The target is a phosphoesterase from Clostridium: MLIAVVSDTHRMNKFINLAKEAIKDADILIHLGDNIEDVEILERNFNGKVYAVAGNCDYSSKYPKEGIIEVCGKKIFYTHGDLYGVKSSINNIYYKGRELGADVVLFGHTHQQLIEKGEGVILMNPGSVSLPRLKGRYIGIIDIDDNGDIDTYLREIKE

The starting binder is a nanobody: QLQLQESGPGLVKPSETLSLTCTVSGGSISVEGQLLGWIRQPPGKGLEWIGDINDSGITNYNPSLENRVTISVDTSKNQFSLKLSSVTAADTAVYYCARHSFRQTLSSPGGVRGQGTLVTVSS

This is the structural model for those sequences.
Amino acid sequence: MLIAVVSDTHRMNKFINLAKEAIKDADILIHLGDNIEDVEILERNFNGKVYAVAGNCDYSSKYPKEGIIEVCGKKIFYTHGDLYGVKSSINNIYYKGRELGADVVLFGHTHQQLIEKGEGVILMNPGSVSLPRLKGRYIGIIDIDDNGDIDTYLREIKE
Amino acid sequence: QLQLQESGPGLVKPSETLSLTCTVSGGSISVEGQLLGWIRQPPGKGLEWIGDINDSGITNYNPSLENRVTISVDTSKNQFSLKLSSVTAADTAVYYCARHSFRQTLSSPGGVRGQGTLVTVSS
Repeated sequence: MLIAVVSDTHRMNKFINLAKEAIKDADILIHLGDNIEDVEILERNFNGKVYAVAGNCDYSSKYPKEGIIEVCGKKIFYTHGDLYGVKSSINNIYYKGRELGADVVLFGHTHQQLIEKGEGVILMNPGSVSLPRLKGRYIGIIDIDDNGDIDTYLREIKE
Repeated sequence: QLQLQESGPGLVKPSETLSLTCTVSGGSISVEGQLLGWIRQPPGKGLEWIGDINDSGITNYNPSLENRVTISVDTSKNQFSLKLSSVTAADTAVYYCARHSFRQTLSSPGGVRGQGTLVTVSS
């Protein structure tokens, strides 16, 4: 089961279309907000399930502020990150993930890609494909095999 | 070599304020890119994040404790502190102070943590 994670696309169609190519092999797309209208472009001709959350720059009731899904027996908590102060510390969202029994915690907002493996929880921020604050443009990939083993990595998007 | 040491009362009465100090030795308390924080472990439970403070004085607190927690820094004494008001028996735990990078959790092996101090809330 392959999950693509995209965040902070900010209505920049050039980079959204590059991300659309990069998600083609995924079974699930998760968009972490800023901006949820970009999901419409990403989901065109996408053959998998799509989940999304609203970011701090989103105004719409179409998507929630946060969500939980189970994939191959693994629990994934996803949110934009602004409600958890992720620009100042990742500890709040990490411990929220622990409280929820999450195996993976997904967030955006910082535009800084990160994979941090804590005690029983994997944190992932894919960064921003549109407005990265670290070198490179990425989407996140979560690969859960038939044994429930989780592999997480970043997939670079080149112009 | 940087070391952190917790100090404070081991017994606190219900409804009172739990007050702990972390003394930093072997280096400066104020380092760019580092967080100072408090975690606790209640009996038979996992680690719980209480809060942290960055090098600019911005605090983040666990929402379940937010209205009861104050973390502060005294750079002149190379110390930072925890105050937890209105304590109950549920606040009985081993309390640890720590320092680590902004990009790491307080329980991450890349940081520095004190040896811990047991605080019991009891009549």

The site spans a target helix carrying S88, I90, N91, N92, Y94 and Y95, the adjoining loop residue S89, and a strand bearing L114 and E116 that leads into a loop at G118 and E119. Numbering runs sequentially along each chain, without an antibody scheme.

Initially, the nanobody's D52 hydrogen bonds to target S89 and N91, and its H100 and the backbone of its L106 also bond to N91. Binder L35 rests against target S89, while framework residues W49 and P63 lie along the helix. From CDR3, T105 meets target Y94 and R103 reaches target Q112 through L114.

Every structure and binding effect here is a prediction model's plausible guess, and none has been measured. Each mutant is built on the best design so far, called the template, and compared with it.

## Mutant 1: positions 52 and 100

Changing D to T at position 52 and H to W at position 100 is predicted to be deleterious. Both original side chains hydrogen bond to target N91, and D52, in CDR2, also bonds to target S89. The mutant cannot be placed reliably, so its contacts are unknown. Threonine may be a poor substitute for the carboxylate, or tryptophan may be too bulky.

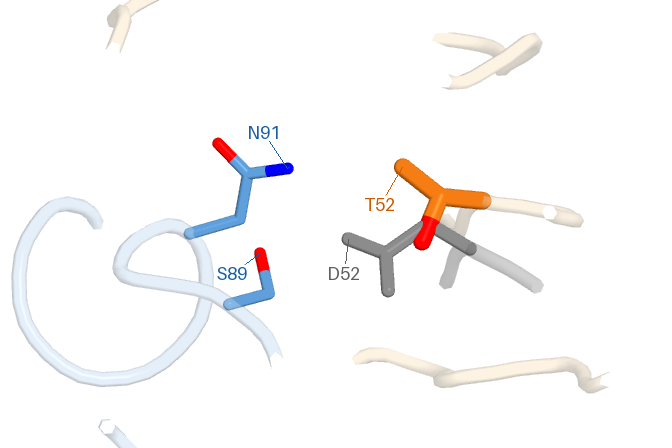
D to T at position 52 beside target S89 and N91, with the old side chain gray, the new one orange and target residues blue. The close-ups each come from a single predicted structure, whose polar contacts are dashed; the description keeps to bonds found in a majority of the models.

## Mutant 2: positions 102 and 105

With F to S at position 102 and T to V at position 105, the design is superior by the score and becomes the template. Position 102 only brushes the target before and after. At 105, threonine leans on target Y94, whereas valine also reaches I90 and bonds through its backbone to E116. Trading a hydroxyl for a methyl plausibly suits this hydrophobic patch, though either replacement could be responsible.

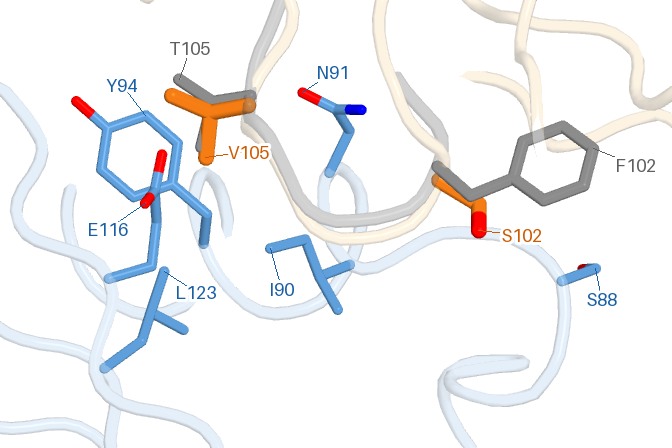
T to V at position 105 and F to S at position 102, with target residues including I90, Y94 and E116.

## Mutant 3: positions 52 and 104

D to N at position 52, paired with Q to Y at position 104, is far inferior by the score. In the template, D52 bonds to target S89 and N91, and Q104 lies against target E116. No dependable arrangement emerges for the mutant. Asparagine keeps aspartate's shape but turns a hydrogen bond acceptor into a donor, which may matter, as may tyrosine's bulk.

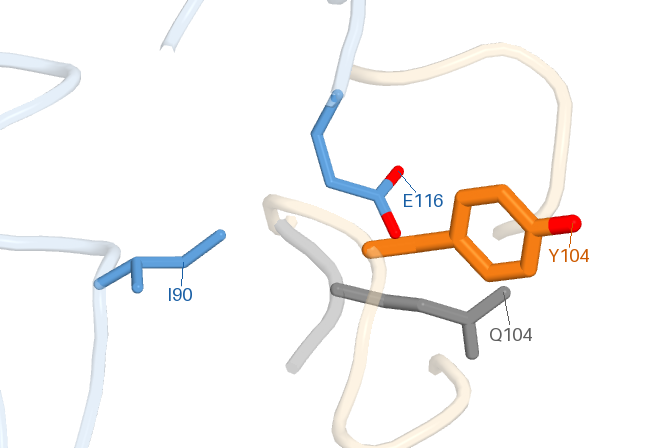
Q to Y at position 104, near target I90 and E116.

## Mutant 4: positions 103 and 106

Replacing R with T at position 103 and L with Q at position 106 is predicted to be strongly deleterious. R103 had bonded to target Q112 and the Q113 backbone and touched L114, while binder L106 sat against target N91. The new complex is too uncertain to read. Glutamine could retain leucine's backbone bond to N91, but offers less nonpolar surface.

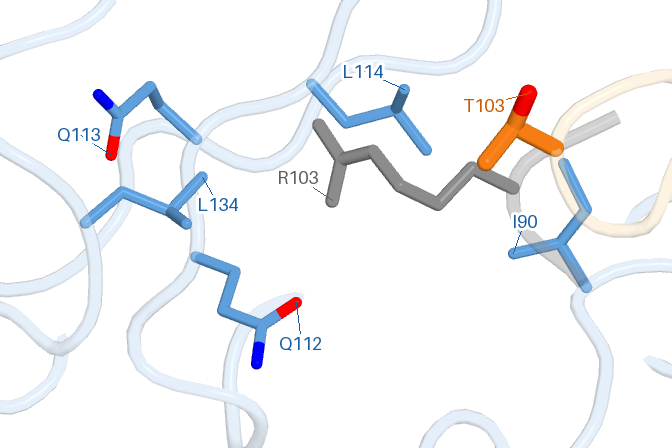
R to T at position 103, with target residues including Q112, Q113 and L114.

## Mutant 5: positions 100 and 107

H to G at position 100 and S to G at position 107 together prove far superior by the score, and both carry forward. By this stage H100 has no stable target contact and S107 only grazes target Y94 and Y95. Neither glycine makes a lasting contact.

The changes appear nearby: binder V105 gains contact with target Y95 and E116, and the L106 backbone bonds to target Y95, although binder R103 loses its bond to Q112. Glycine's small size and backbone freedom may let CDR3 settle more comfortably against the helix.

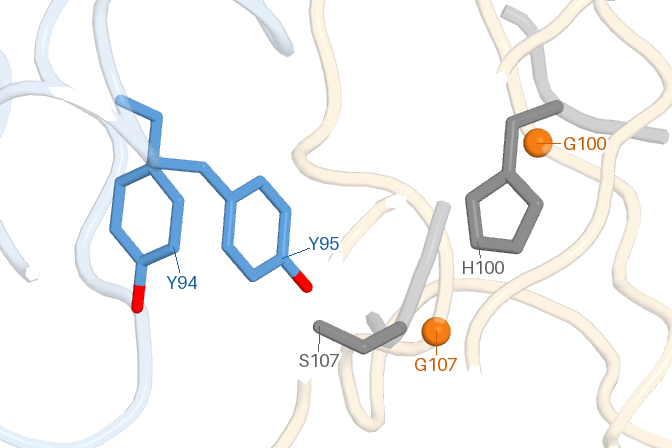
S to G at position 107 and H to G at position 100, with target Y94 and Y95.

## Mutant 6: position 103

On its own, R to T at position 103 is predicted to be beneficial, and it joins the template. Threonine gives up arginine's bond to the target Q113 backbone but stays against L114. Elsewhere, binder N60 gains target S88, and V105 shifts its packing from target Y95 to I90.

A compact side chain apparently suffices here. This casts suspicion on the glutamine at 106 in mutant 4, although that mutant had a different template.

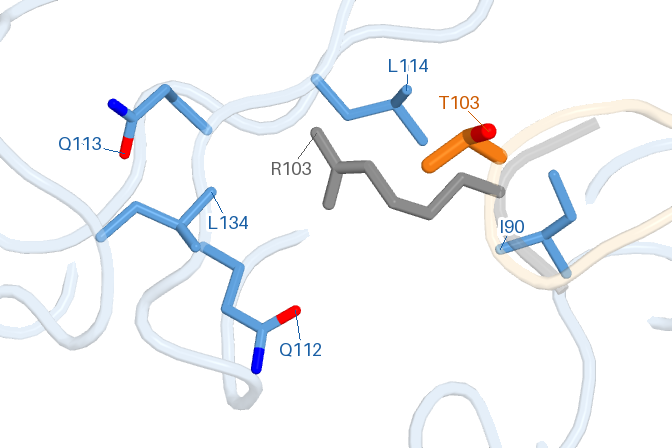
R to T at position 103, shown with target I90, Q112, Q113, L114 and L134.

## Mutant 7: positions 101 and 102

The combination of S to F at position 101 and S to L at position 102 is far inferior by the score. Both serines lightly touch target I90. Phenylalanine finds no steady partner, and leucine merely skims target S88 and I90. Binder N60 loses target S88, and V105 slips from target I90 back to Y95. The added bulk seems to disturb the fit for little new packing.

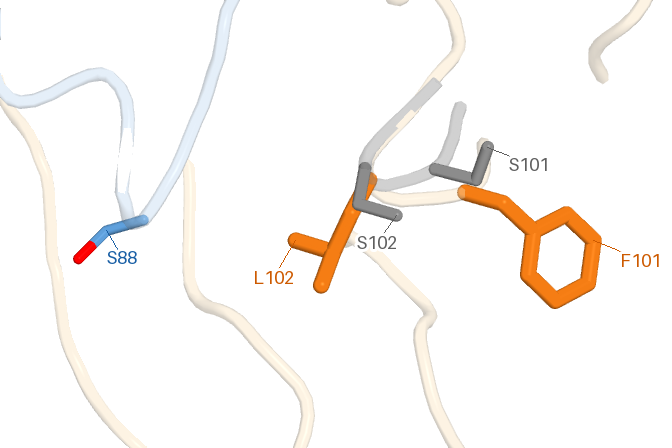
S to L at position 102 and S to F at position 101, with target S88.

## Mutant 8: positions 60 and 101

N to R at position 60 with S to D at position 101 is predicted to be highly deleterious. N60, in CDR2, fits against target S88 and S89, while binder S101 is peripheral. With no trustworthy placement for the mutant, the cause stays open: arginine might crowd the interface, or aspartate might unsettle CDR3.

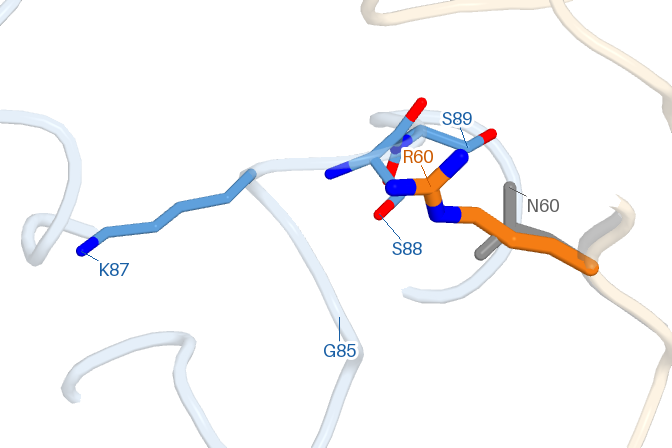
N to R at position 60, with the mutant laid onto the template's pose near target G85, K87, S88 and S89.

## Mutant 9: positions 35 and 52

Changing L to K at position 35 and D to H at position 52 leaves the design far inferior by the score. L35, in CDR1, and D52 converge on target S89, with D52 also bonding to N91. The mutant's contacts cannot be assigned. Adding a positive charge while replacing the carboxylate with a ring probably suits this close-fitting spot poorly.

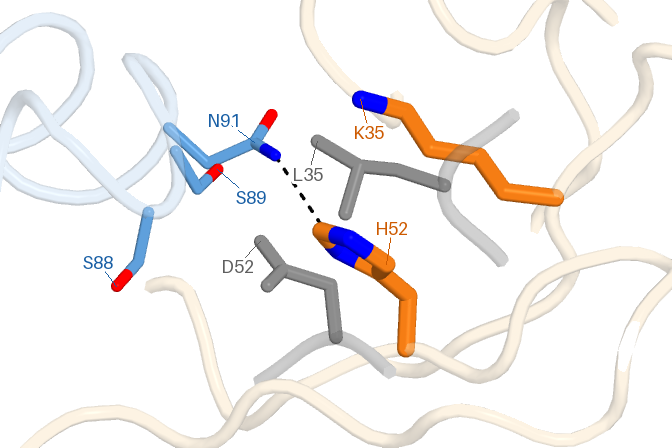
D to H at position 52 and L to K at position 35, around target S88, S89 and N91.

## Mutant 10: positions 52 and 105

For D to I at position 52 plus V to F at position 105, the prediction is strongly deleterious. The model settles on no convincing complex. Isoleucine's side chain cannot reproduce aspartate's hydrogen bonds to target S89 and N91, and phenylalanine may overfill valine's place among target I90, Y94 and E116.

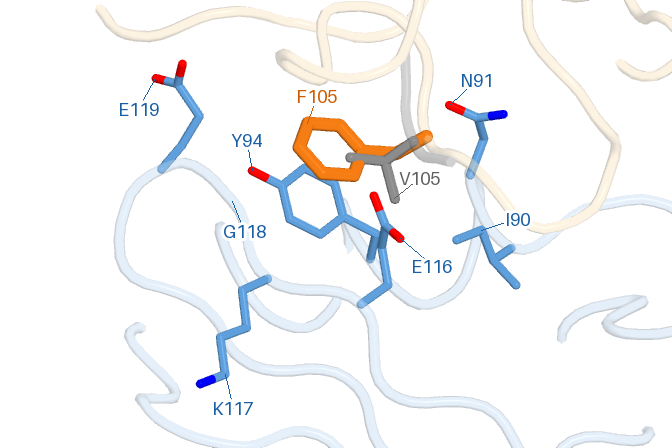
V to F at position 105, with target residues including I90, Y94 and E116.

## Mutant 11: positions 35 and 104

A mutant carrying L to Y at position 35 and Q to T at position 104 is inferior by the score. Tyrosine fails to keep leucine's contact with target S89, and binder N60 loses target S88. Threonine, like glutamine, makes only glancing contact around target I90 and E116. The looser fit at the target serines is a plausible cause.

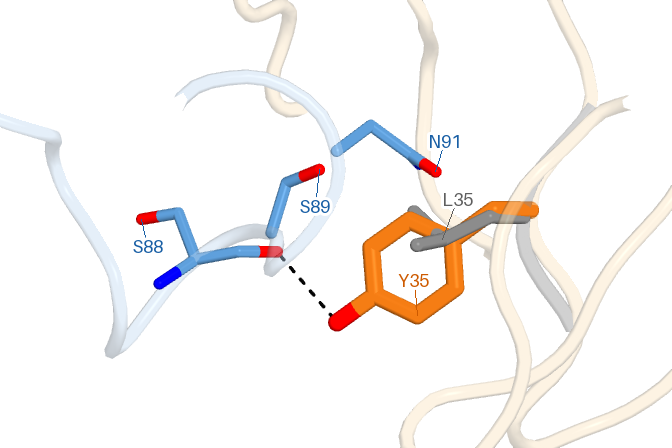
L to Y at position 35, beside target S88, S89 and N91.

## Mutant 12: positions 104 and 107

Q to G at position 104 and G to P at position 107 are jointly predicted to be deleterious. Glycine 104 gains a backbone bond to target N91, and proline brushes target Y95 much as its predecessor does. However, binder L35 leaves target S89, and D52 loses its bonds to S89 and N91. A reshaped CDR3 may gain its new bond at the expense of the other loops.

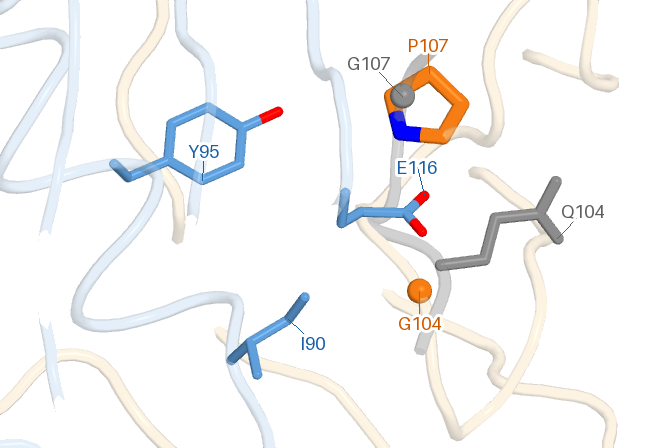
Q to G at position 104 and G to P at position 107, with target I90, Y95 and E116.

## Mutant 13: position 109

The single replacement P to K at position 109 is far inferior by the score. Proline rests against target E119, but lysine holds no steady contact, despite its complementary charge. Binder N60, V105 and L106 also lose their packing against target S88, I90 and N91, respectively. Such scattered losses suggest that proline's rigid ring helps hold CDR3 in shape.

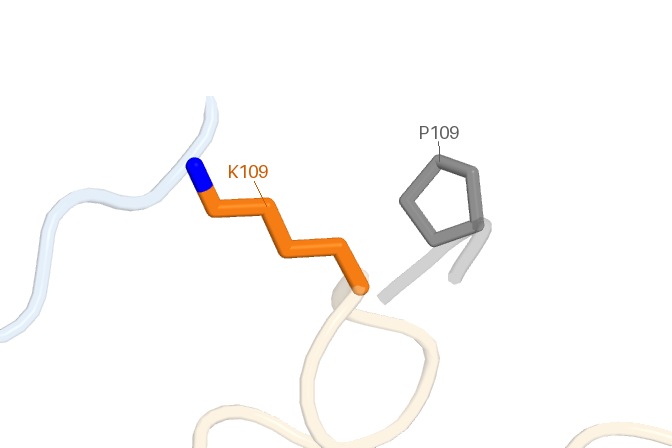
P to K at position 109, with the old binder laid onto the new pose and no target residue close enough to draw.

## Mutant 14: positions 52 and 105

Combining D to N at position 52 with V to M at position 105 is predicted to be severely deleterious. This alters both the polar link to target S89 and N91 and the packing against I90, Y94 and E116, and no reliable geometry results. The missing charge, methionine's extra length, or both could be to blame.

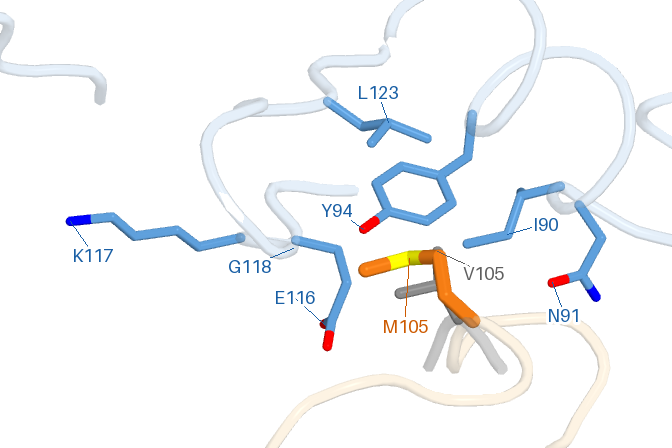
V to M at position 105, among target residues including I90, Y94, E116 and L123.

## Mutant 15: positions 105 and 108

With V to Y at position 105 and S to E at position 108, the design is far inferior by the score. Tyrosine keeps target Y94, reaches Y95 and G118, and bonds to the E119 backbone, but lacks valine's contacts with I90 and E116. Binder N60 also loses target S88. Where serine 108 only grazed target E116, glutamate brings a like charge close, presumably adding repulsion.

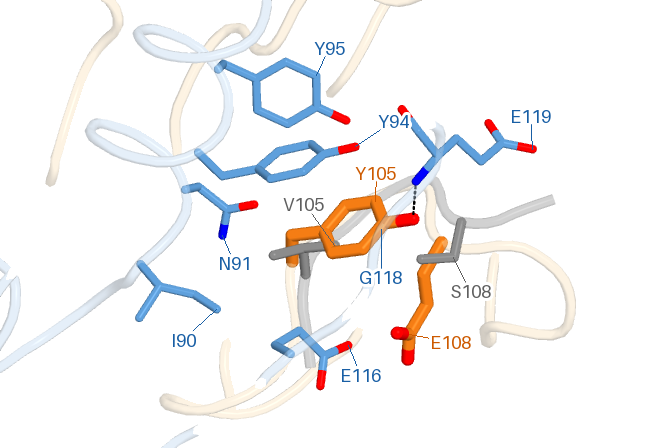
V to Y at position 105 and S to E at position 108, with target residues including Y94, Y95, E116 and E119.

## Mutant 16: positions 30 and 100

S to I at position 30, together with G to N at position 100, is predicted to be deleterious. Neither position steadily touches the target before or after, so direct contacts offer no explanation. Binder V105 trades target I90 for Y95, and L106 loses its packing against target N91, perhaps because a side chain at 100 nudges CDR3.

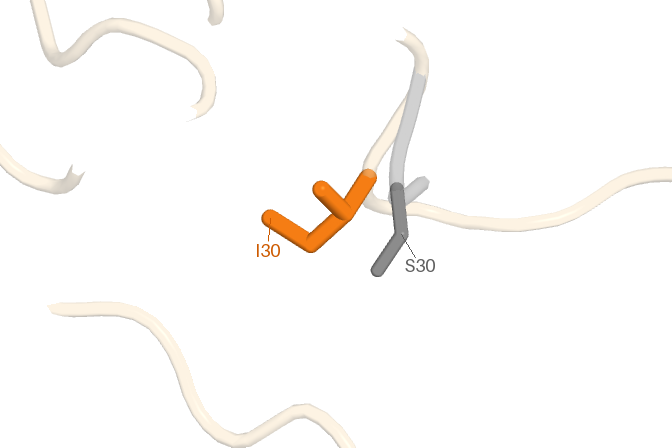
S to I at position 30, with no target residue near enough to draw.

## Mutant 17: position 105

V to I at position 105, made alone, is far inferior by the score. Isoleucine still touches target Y94 and E116, but exchanges I90 for Y95 and loses the backbone bond to E116. Binder S102 gains a backbone bond to target I90, yet D52 loses target N91 and N60 leaves target S88 and S89. One extra carbon appears sufficient to shift the wider interface.

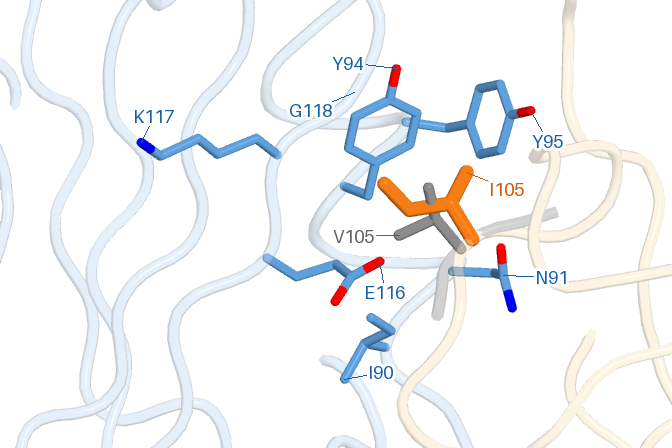
V to I at position 105, with target residues including I90, Y94, Y95 and E116.

## What the predictions favor

The best design is mutant 6, far superior to the start by the score and with a confidently predicted interface. It carries H to G at position 100, F to S at 102, R to T at 103, T to V at 105 and S to G at 107.

Its sequence is: QLQLQESGPGLVKPSETLSLTCTVSGGSISVEGQLLGWIRQPPGKGLEWIGDINDSGITNYNPSLENRVTISVDTSKNQFSLKLSSVTAADTAVYYCARGSSTQVLGSPGGVRGQGTLVTVSS

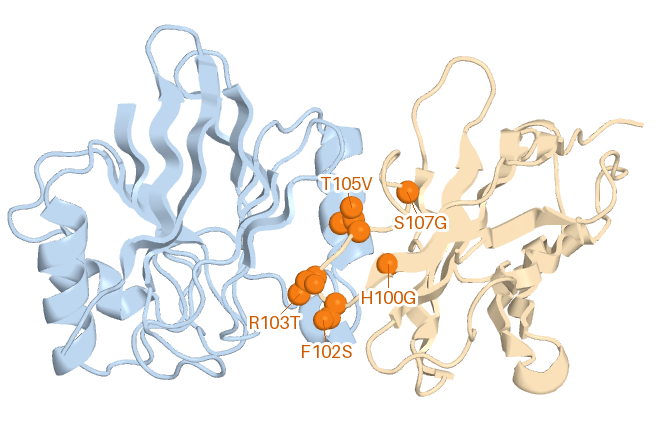
The whole final complex, with the target pale blue, the binder pale orange and side chains that differ from the start as orange spheres.

At binder position 105, the predictions favor a small, branched hydrophobic residue. Valine fits against target I90, Y94 and E116 while its backbone bonds to E116. Every mutant with something larger there is far inferior by the score, and isoleucine shows this without a second replacement. Next door, binder L106 lies against target N91 and bonds through its backbone to N91 and Y95.

Around target S88, S89 and N91, they favor aspartate at binder position 52 for hydrogen bonding, flanked by L35 and N60. No mutant lacking D52 can be placed reliably, though each also carries another replacement. Binder framework residues I39 and W49 provide hydrophobic cover for target Y95.

The rest of CDR3 seems to serve these contacts through its shape. The predictions favor glycines at 100 and 107, small serines at 101 and 102, a compact threonine at 103 against target L114, and proline at 109 beside target E119. They argue against bulky side chains across 100 to 102, negative charge near target E116, and new hydrogen bonds that come at the cost of the existing fit around target S88 through N91.